The target is a carrier domain-containing protein, or possibly a single domain of it. Its site is a mostly helical surface with adjoining loops, and the binder is an antibody Fv.

Target sequence: MSLSKDKMRADIAEALEIAPEEITDEANLFDLGLDSMRLMSLVMTWQDEGEEGDLSEIWEHQTFGAWWGVVAAQRAGA

Starting Fv: VH: QITLKESGPTLVKPTQTLTLTCTFSGFSLSTSSLGISWIRQPPGKALEWLALIWYKGVQVNNPSLKSRLTVTKDTSKNQVVLTMTNMDPVDTATYYCARLGRNLEFDYWGQGTLVTVSS VL: DIQMTQSPSSLSTSVGDRVTITCRASQGISNHLAWYQQKPGKAPKLLIYEASTLQSGVASRFSGSGSGTDFTFTISSLQPEDVATYFCQQHFMLPLTFGQGTKLEIK

In silico complex, binder last:
């Protein structure tokens, strides 16, 4: 089913091995330990789970809130 | 055996659009967690990453060239196409396509094609 | 963007010598660094990724080490066929960026 904001936060938290509460909208995910390999794995996971939006813009952003904004914008255009 | 090969014009006039095709064999984007990237190297200068396209269709362009670049794929033909608009003499370079691994390293490269932008 | 600075720009040494080339990133990139060899007129060839993992089919005289911002590439005993330009690439963050290269020659 479609990716929720809470699921996005939980999946990122799991990948980084941190508590979901550390991932605020303003959190810089690369400062929290993200890298491009993990980012790609997360995107592939979300696409495999049925996210149909174009997630290409997610690489232009480093904060959690901006990442969710990319997903939310895709649904506004659906 | 994994191979990649670039094809397209070797001479382009300023302002024209460059179209290059990467044809690859020995792997498939539809069955692998892999991607294709375009990289260029101006004569005597460092390599510059241009763009990538991932097996599930994710496309990312170098932001310094973002509005000029388009990358598309045709998985049935094992081809990826780079389109670059508004070419200028500073864009003269050898253009490579390369296979992009899961760690974003470039493990196999085409031989490259020199594109000269000149009147 | 993450800038990659290599040192030295060029190096001339003898067959059998140990060669060391360094790469510095403008910010921490963990171990996400690759090393390439490029011979004149040829495409680059991947030697090492993840700072120290040797690509399949690459000779064991090549090695890499480092993490964070400072990385080292070593040829334990230089061979004549190793004449090339060597460069690093960070694979930590987009845009992917390359060092300017180190030209290696034999005296």
């Amino acid at each position: 089913m479609s990716l929720s904001k809470d699921k996005m936060r939980a999946d990122i938290a799991e990948a980084l091995e941190i508590a979901p509460e550390e991932i605020t909208d303003e959190a810089n995910l690369f400062d929290l330990g993200l890298d491009s390999m993990r980012l790609m794995s997360l995107v592939m996971t979300w696409q495999d789970e049925g996210e149909e939006g174009d997630l290409s813009e997610i690489w232009e952003h480093q904060t959690f809130g901006a990442w969710w904004g990319v997903v939310a914008a895709q649904r506004a255009g659906a | 055996q994994i191979t990649l090969k670039e094809s397209g014009p070797t001479l382009v006039k300023p302002t024209q659009t460059l179209t290059l095709t990467c044809t690859f064999s020995g792997f498939s984007l539809s069955t692998s967690s892999l991607g294709i990237s375009w990289i260029r190297q101006p004569p005597g200068k460092a390599l510059e990453w241009l763009a990538l396209i991932w097996y599930k269709g994710v496309q990312v362009n170098n932001p310094s060239l973002k509005s000029r670049l388009t990358v598309t794929k045709d998985t049935s033909k094992n081809q990826v196409v780079l389109t670059m608009t508004n070419m200028d003499p500073v864009d003269t370079a050898t253009y490579y396509c390369a296979r992009l691994g899961r760690n974003l390293e470039f493990d196999y490269w085409g031989q490259g094609t020199l594109v000269t932008v000149s009147s | 963007d993450i800038q990659m600075t290599q040192s030295p720009s060029s190096l001339s040494t003898s067959v059998g010598d140990r060669v060391t080339i360094t790469c510095r990133a403008s910010q921490g990139i963990s171990n996400h660094l690759a090393w390439y060899q490029q011979k004149p007129g040829k495409a680059p060839k991947l030697l090492i990724y993840e700072a120290s993992t040797l690509q399949s089919g690459v000779a064991s005289r090549f090695s890499g080490s480092g993490s964070g911002t400072d990385f080292t590439f070593t040829i334990s005993s230089l061979q004549p066929e190793d004449v090339a330009t060597y460069f690093c690439q960070q694979h930590f963050m987009l845009p992917l960026t390359f060092g300017q290269g180190t030209k290696l020659e034999i005296k």

All structures and binding effects here are computed, not measured in a lab. H: and L: mark the binder's heavy and light chains, each numbered sequentially, and unprefixed residues belong to the target. Each round mutates the best design so far, called the reference.

Round 1 combines H:p.Arg102His and L:p.Leu94Val. The CDR-H3 arginine grazes Met37, and the CDR-L3 leucine rests against Trp59. The pair yields a binder predicted to grip about as firmly as the reference, which stays unchanged. The histidine still grazes Met37, while the valine keeps Trp59 and adds a backbone hydrogen bond to Ser36. A smaller hydrophobe seems tolerable at L:94.

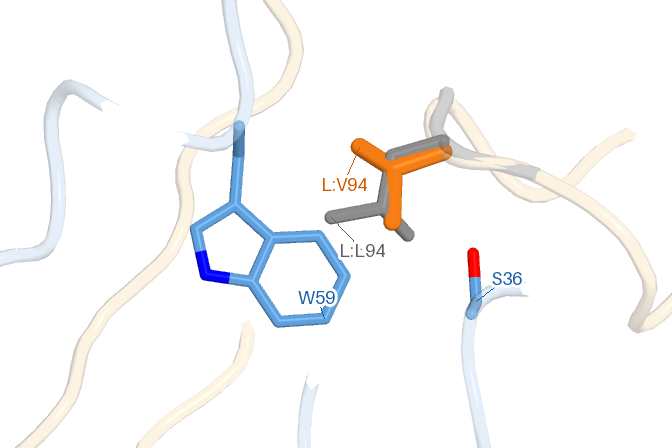
L:p.Leu94Val beside Ser36 and Trp59, with the old side chain gray, the new one orange and target residues blue. Each close-up shows one of several predicted models, with close polar atoms joined by dashes; the text goes by what most predictions agree on, which may be fewer bonds.

Round 2 tries L:p.Met93Ser in CDR-L3, where the methionine lies against Phe30 and hydrogen-bonds to Ser36 through its backbone. Bearing this mutation, the binder is predicted to bind far less strongly. No reliable pose emerges, but serine is probably too short and polar to cover the Phe30 ring.

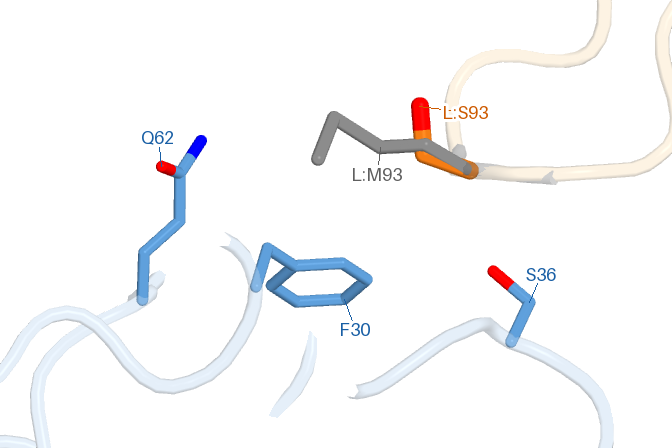
L:p.Met93Ser, overlaid on the reference pose, near Phe30, Ser36 and Gln62.

Round 3 pairs H:p.Val58Ala in CDR-H2 with H:p.Asn103Asp in CDR-H3. The valine contacts Trp59, and the asparagine brushes Met37. For this variant, computed binding strength shrinks sharply, and the bound arrangement is uncertain. Lost hydrophobic bulk, a new charge near methionine, or both could be responsible.

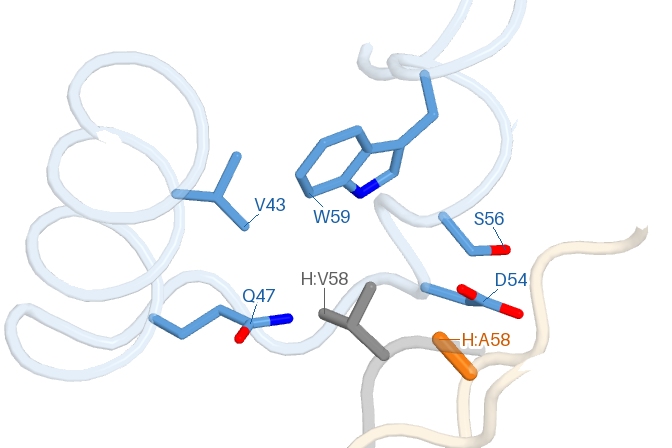
H:p.Val58Ala with surrounding target residues, including Val43, Gln47 and Trp59.

Round 4 makes H:p.Lys56Thr in CDR-H2, replacing a lysine that leans on Gln47 and forms a salt bridge with Asp48. The predicted effect on binding is a reduction. The model gives no dependable geometry, though a short, neutral threonine cannot supply that salt bridge.

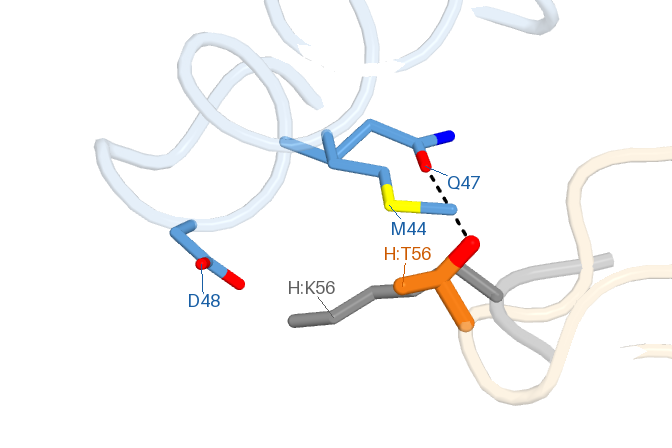
H:p.Lys56Thr near Met44, Gln47 and Asp48.

Round 5 tests H:p.Trp54Phe, at a CDR-H2 tryptophan sitting on Met40 and Met44. The resulting binder is expected to grip about as firmly, so the reference stands. Phenylalanine reaches both methionines, although the H:Gln59 backbone loses its hydrogen bond to Ser56. Either aromatic ring seems to suit these flexible, sulfur-containing side chains.

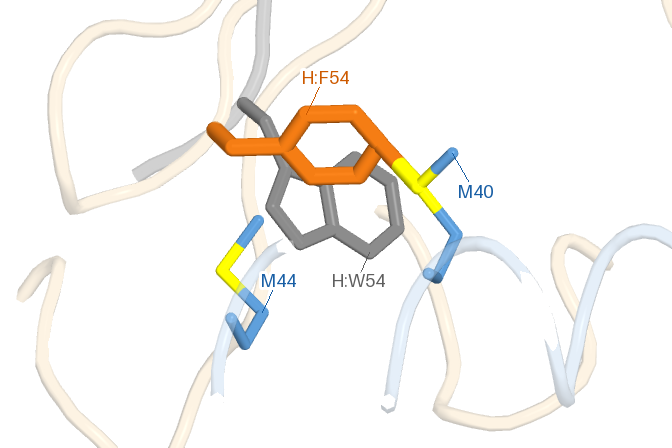
H:p.Trp54Phe beside Met40 and Met44.

Round 6 combines H:p.Lys56Asn and H:p.Gln59Glu in CDR-H2. The lysine engages Gln47 and Asp48, and the glutamine's backbone bonds to Ser56. With these mutations, the binder is predicted to bind less strongly, and it cannot be placed with confidence. Both changes make the loop more negative, which plausibly suits this acidic target poorly.

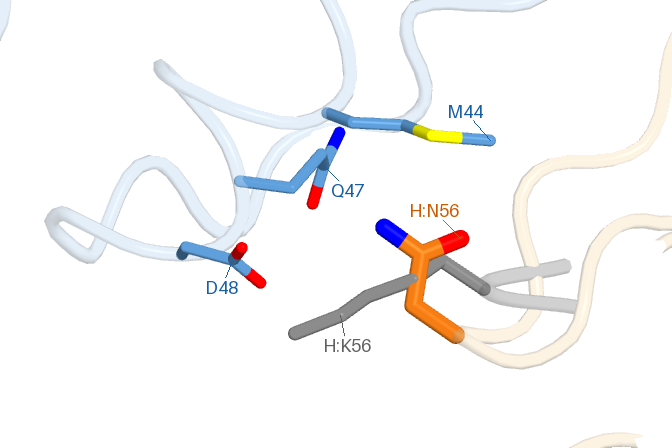
H:p.Lys56Asn near Met44, Gln47 and Asp48.

Round 7 introduces L:p.Leu94Arg at the leucine touching Trp59. Modelled binding strength falls steeply. There is no trustworthy pose to inspect, but the cost of burying a charge in a hydrophobic spot is a likely cause.

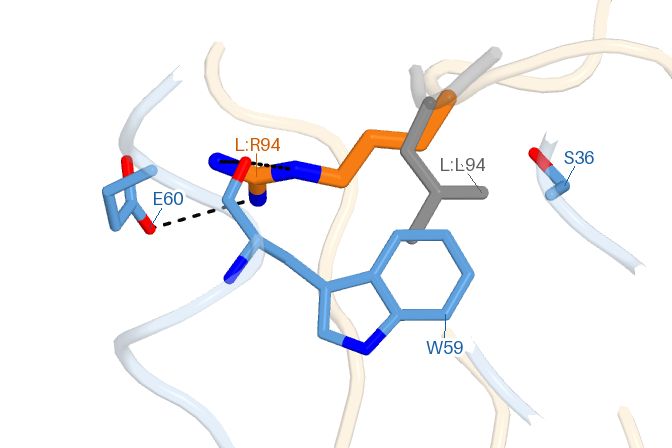
L:p.Leu94Arg with Ser36, Trp59 and Glu60.

Round 8 joins H:p.Trp54Ile, at the contact with Met40 and Met44, to L:p.Leu94Phe, at the contact with Trp59. The predicted effect is an improvement, and this variant becomes the reference. Isoleucine retains both methionines, while phenylalanine spans Ser36, Met40 and Trp59. Elsewhere, framework H:Lys66 gains a salt bridge to Glu57 and packing against Glu60, and H:Asn103 settles against Met37. The larger ring may fill space that leucine leaves open, though this round cannot separate the mutations.

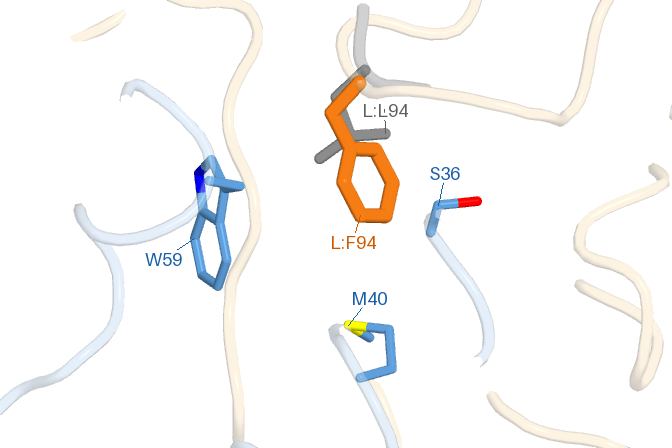
L:p.Leu94Phe among Ser36, Met40 and Trp59.

Round 9 brings L:p.His91Asp and L:p.Leu96Phe into CDR-L3. The histidine's backbone bonds to Ser36, and the leucine has no persistent target contact. Together they yield a binder predicted to grip far more firmly, and both carry forward. Aspartate keeps the backbone bond, and phenylalanine just skims Ser36. H:Leu104 shifts from Ser36 to Met40, H:Asn103 loses its Met37 packing, and L:Phe92 gives up a hydrogen bond to Ser36. These contacts do not readily explain so large a gain.

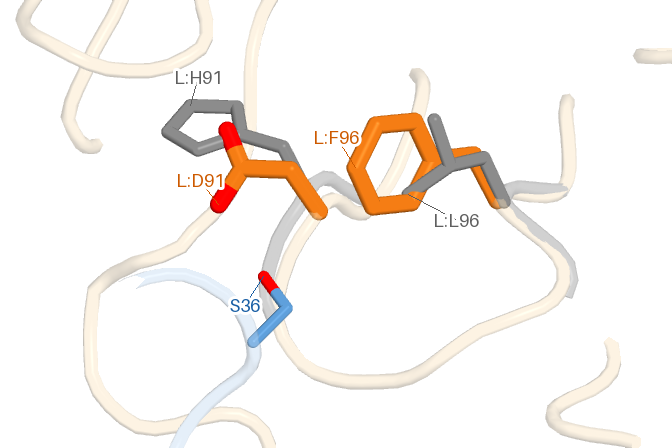
L:p.His91Asp and L:p.Leu96Phe around Ser36.

Round 10 applies L:p.Asp91Gln to that aspartate, with its backbone bond to Ser36. Carrying glutamine, the binder is computed to bind less strongly. The new residue only brushes Ser36, and H:Leu104 regains its contact there. The H:Lys66 bridge to Glu57 and the H:Pro63 contact with Glu60 disappear. Aspartate's shorter length or its charge may help seat the loop.

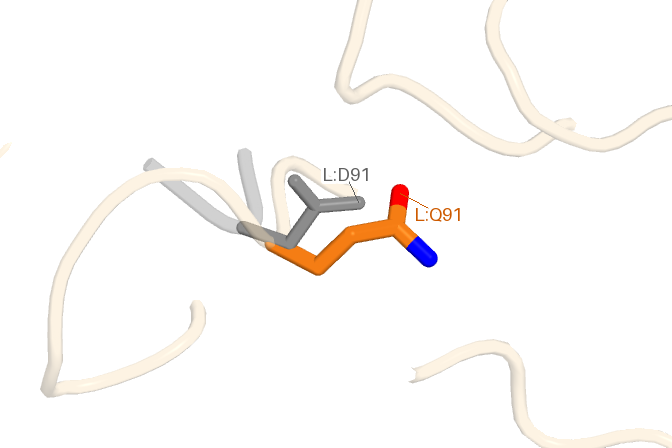
L:p.Asp91Gln, with no target residue close enough to draw.

Round 11 tests H:p.Lys56Ile, where the lysine now lies along Met44 and Asp48 and pairs with the latter's charge. Predicted binding strength shrinks. Isoleucine contacts Met44 and Gln47, but the salt bridge is gone. Taken with the threonine and asparagine variants, this suggests that the positive charge matters here.

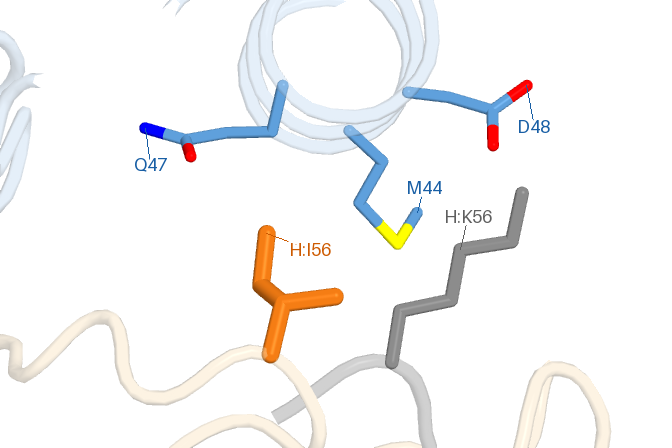
H:p.Lys56Ile near Met44, Gln47 and Asp48.

Round 12 makes H:p.Ile54Trp, putting the starting residue back where isoleucine touches Met40 and Met44. The computed effect is an improvement, giving a new reference. Tryptophan covers both methionines plus Ser41. Nearby, H:Leu52 gains Met40, and H:Val58 trades Val43 for Met40 and Met44. Since phenylalanine roughly matches tryptophan in round 5, a flat aromatic face probably fits better than a branched chain.

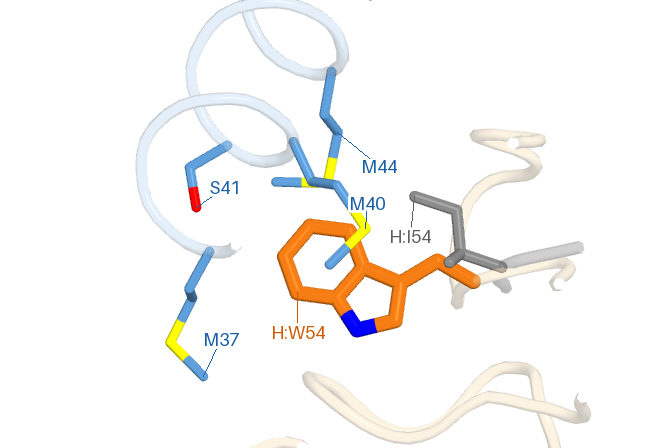
H:p.Ile54Trp with Met37, Met40, Ser41 and Met44.

Round 13 combines L:p.Phe92Tyr and L:p.Phe96Ala. L:Phe92 contacts Phe30 and Asp35 and bonds backbone to backbone with Ser36, while L:Phe96 now rests on Ser36. The pair yields a binder predicted to grip far less firmly. Tyrosine keeps its predecessor's contacts and adds hydrogen bonds to Ser36 and the Phe30 backbone. Alanine makes no lasting contact, H:Val60 loses Met40, and L:Phe94 loses Leu39. The L:96 ring may brace neighbouring packing, but neither mutation is tested alone.

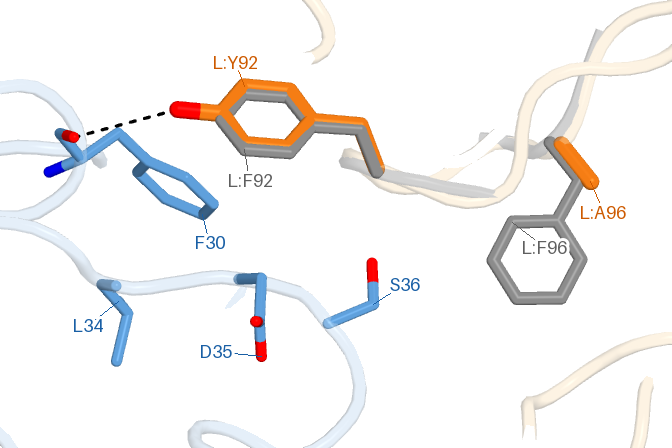
L:p.Phe92Tyr and L:p.Phe96Ala near Phe30, Leu34, Asp35 and Ser36.

Round 14 tries H:p.Val58Leu at the valine now touching Met40, Met44 and Trp59. Bearing leucine, the binder is expected to bind with about the same strength, so valine stays. Leucine holds Met40 and Trp59 but not Met44, suggesting some latitude in hydrophobic shape.

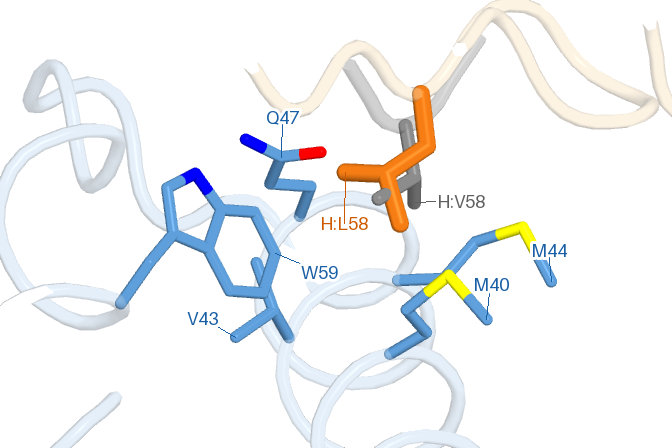
H:p.Val58Leu with surrounding target residues, including Met40, Met44 and Trp59.

Round 15 pairs H:p.Val58Lys, at that same valine, with L:p.Asp91Gly, at the aspartate bonded to Ser36. Predicted binding strength drops sharply. Lysine only grazes Met44 and Gln47, while glycine preserves the backbone bond. H:Trp54 loses Ser41, H:Pro63 loses Glu60, and H:Leu104 loses Met40. A charge in the hydrophobic patch and a floppier CDR-L3 could each contribute.

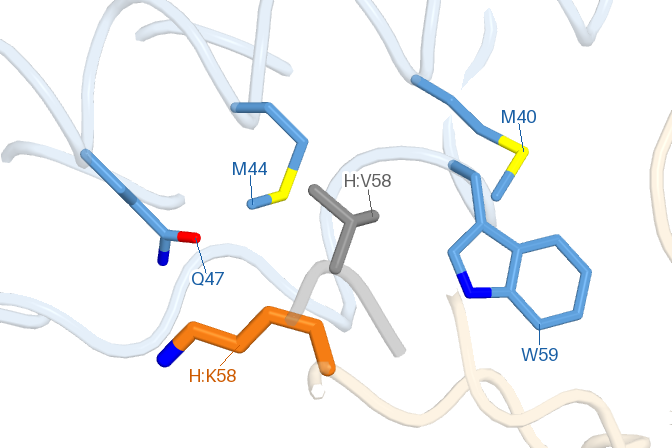
H:p.Val58Lys near Met40, Met44, Gln47 and Trp59.

The best design overall comes from round 12. It has a confidently modelled interface and is predicted to bind far better than the start. It carries L:p.His91Asp, L:p.Leu94Phe and L:p.Leu96Phe with the original heavy chain.

Final Fv: VH: QITLKESGPTLVKPTQTLTLTCTFSGFSLSTSSLGISWIRQPPGKALEWLALIWYKGVQVNNPSLKSRLTVTKDTSKNQVVLTMTNMDPVDTATYYCARLGRNLEFDYWGQGTLVTVSS VL: DIQMTQSPSSLSTSVGDRVTITCRASQGISNHLAWYQQKPGKAPKLLIYEASTLQSGVASRFSGSGSGTDFTFTISSLQPEDVATYFCQQDFMFPFTFGQGTKLEIK

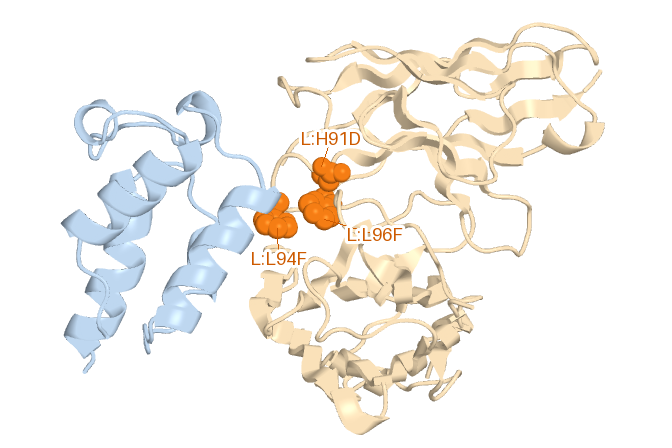
The final complex, with the target pale blue, the binder pale orange and side chains that differ from the start as orange spheres.

Against this target, the predictions favor hydrophobic cover over Met40, Met44 and Trp59: an aromatic ring at H:54, valine or leucine at H:58, and a nonpolar residue at L:94, phenylalanine in the best design. L:Phe92 and L:Met93 cover Phe30, while the CDR-L3 backbone hydrogen-bonds to Ser36. Beside that serine, the favored combination is L:Asp91 with L:Phe96. At the acidic edge, the models prefer lysine at H:56 facing Asp48, and they pair H:Lys66 with Glu57 and Glu60.

They argue against neutralizing H:56, putting a small polar residue at L:93, or placing arginine at L:94 or glutamine at L:91. Less directly, paired mutations warn against shrinking or charging H:58 and against removing the L:96 ring, even when new hydrogen bonds form nearby.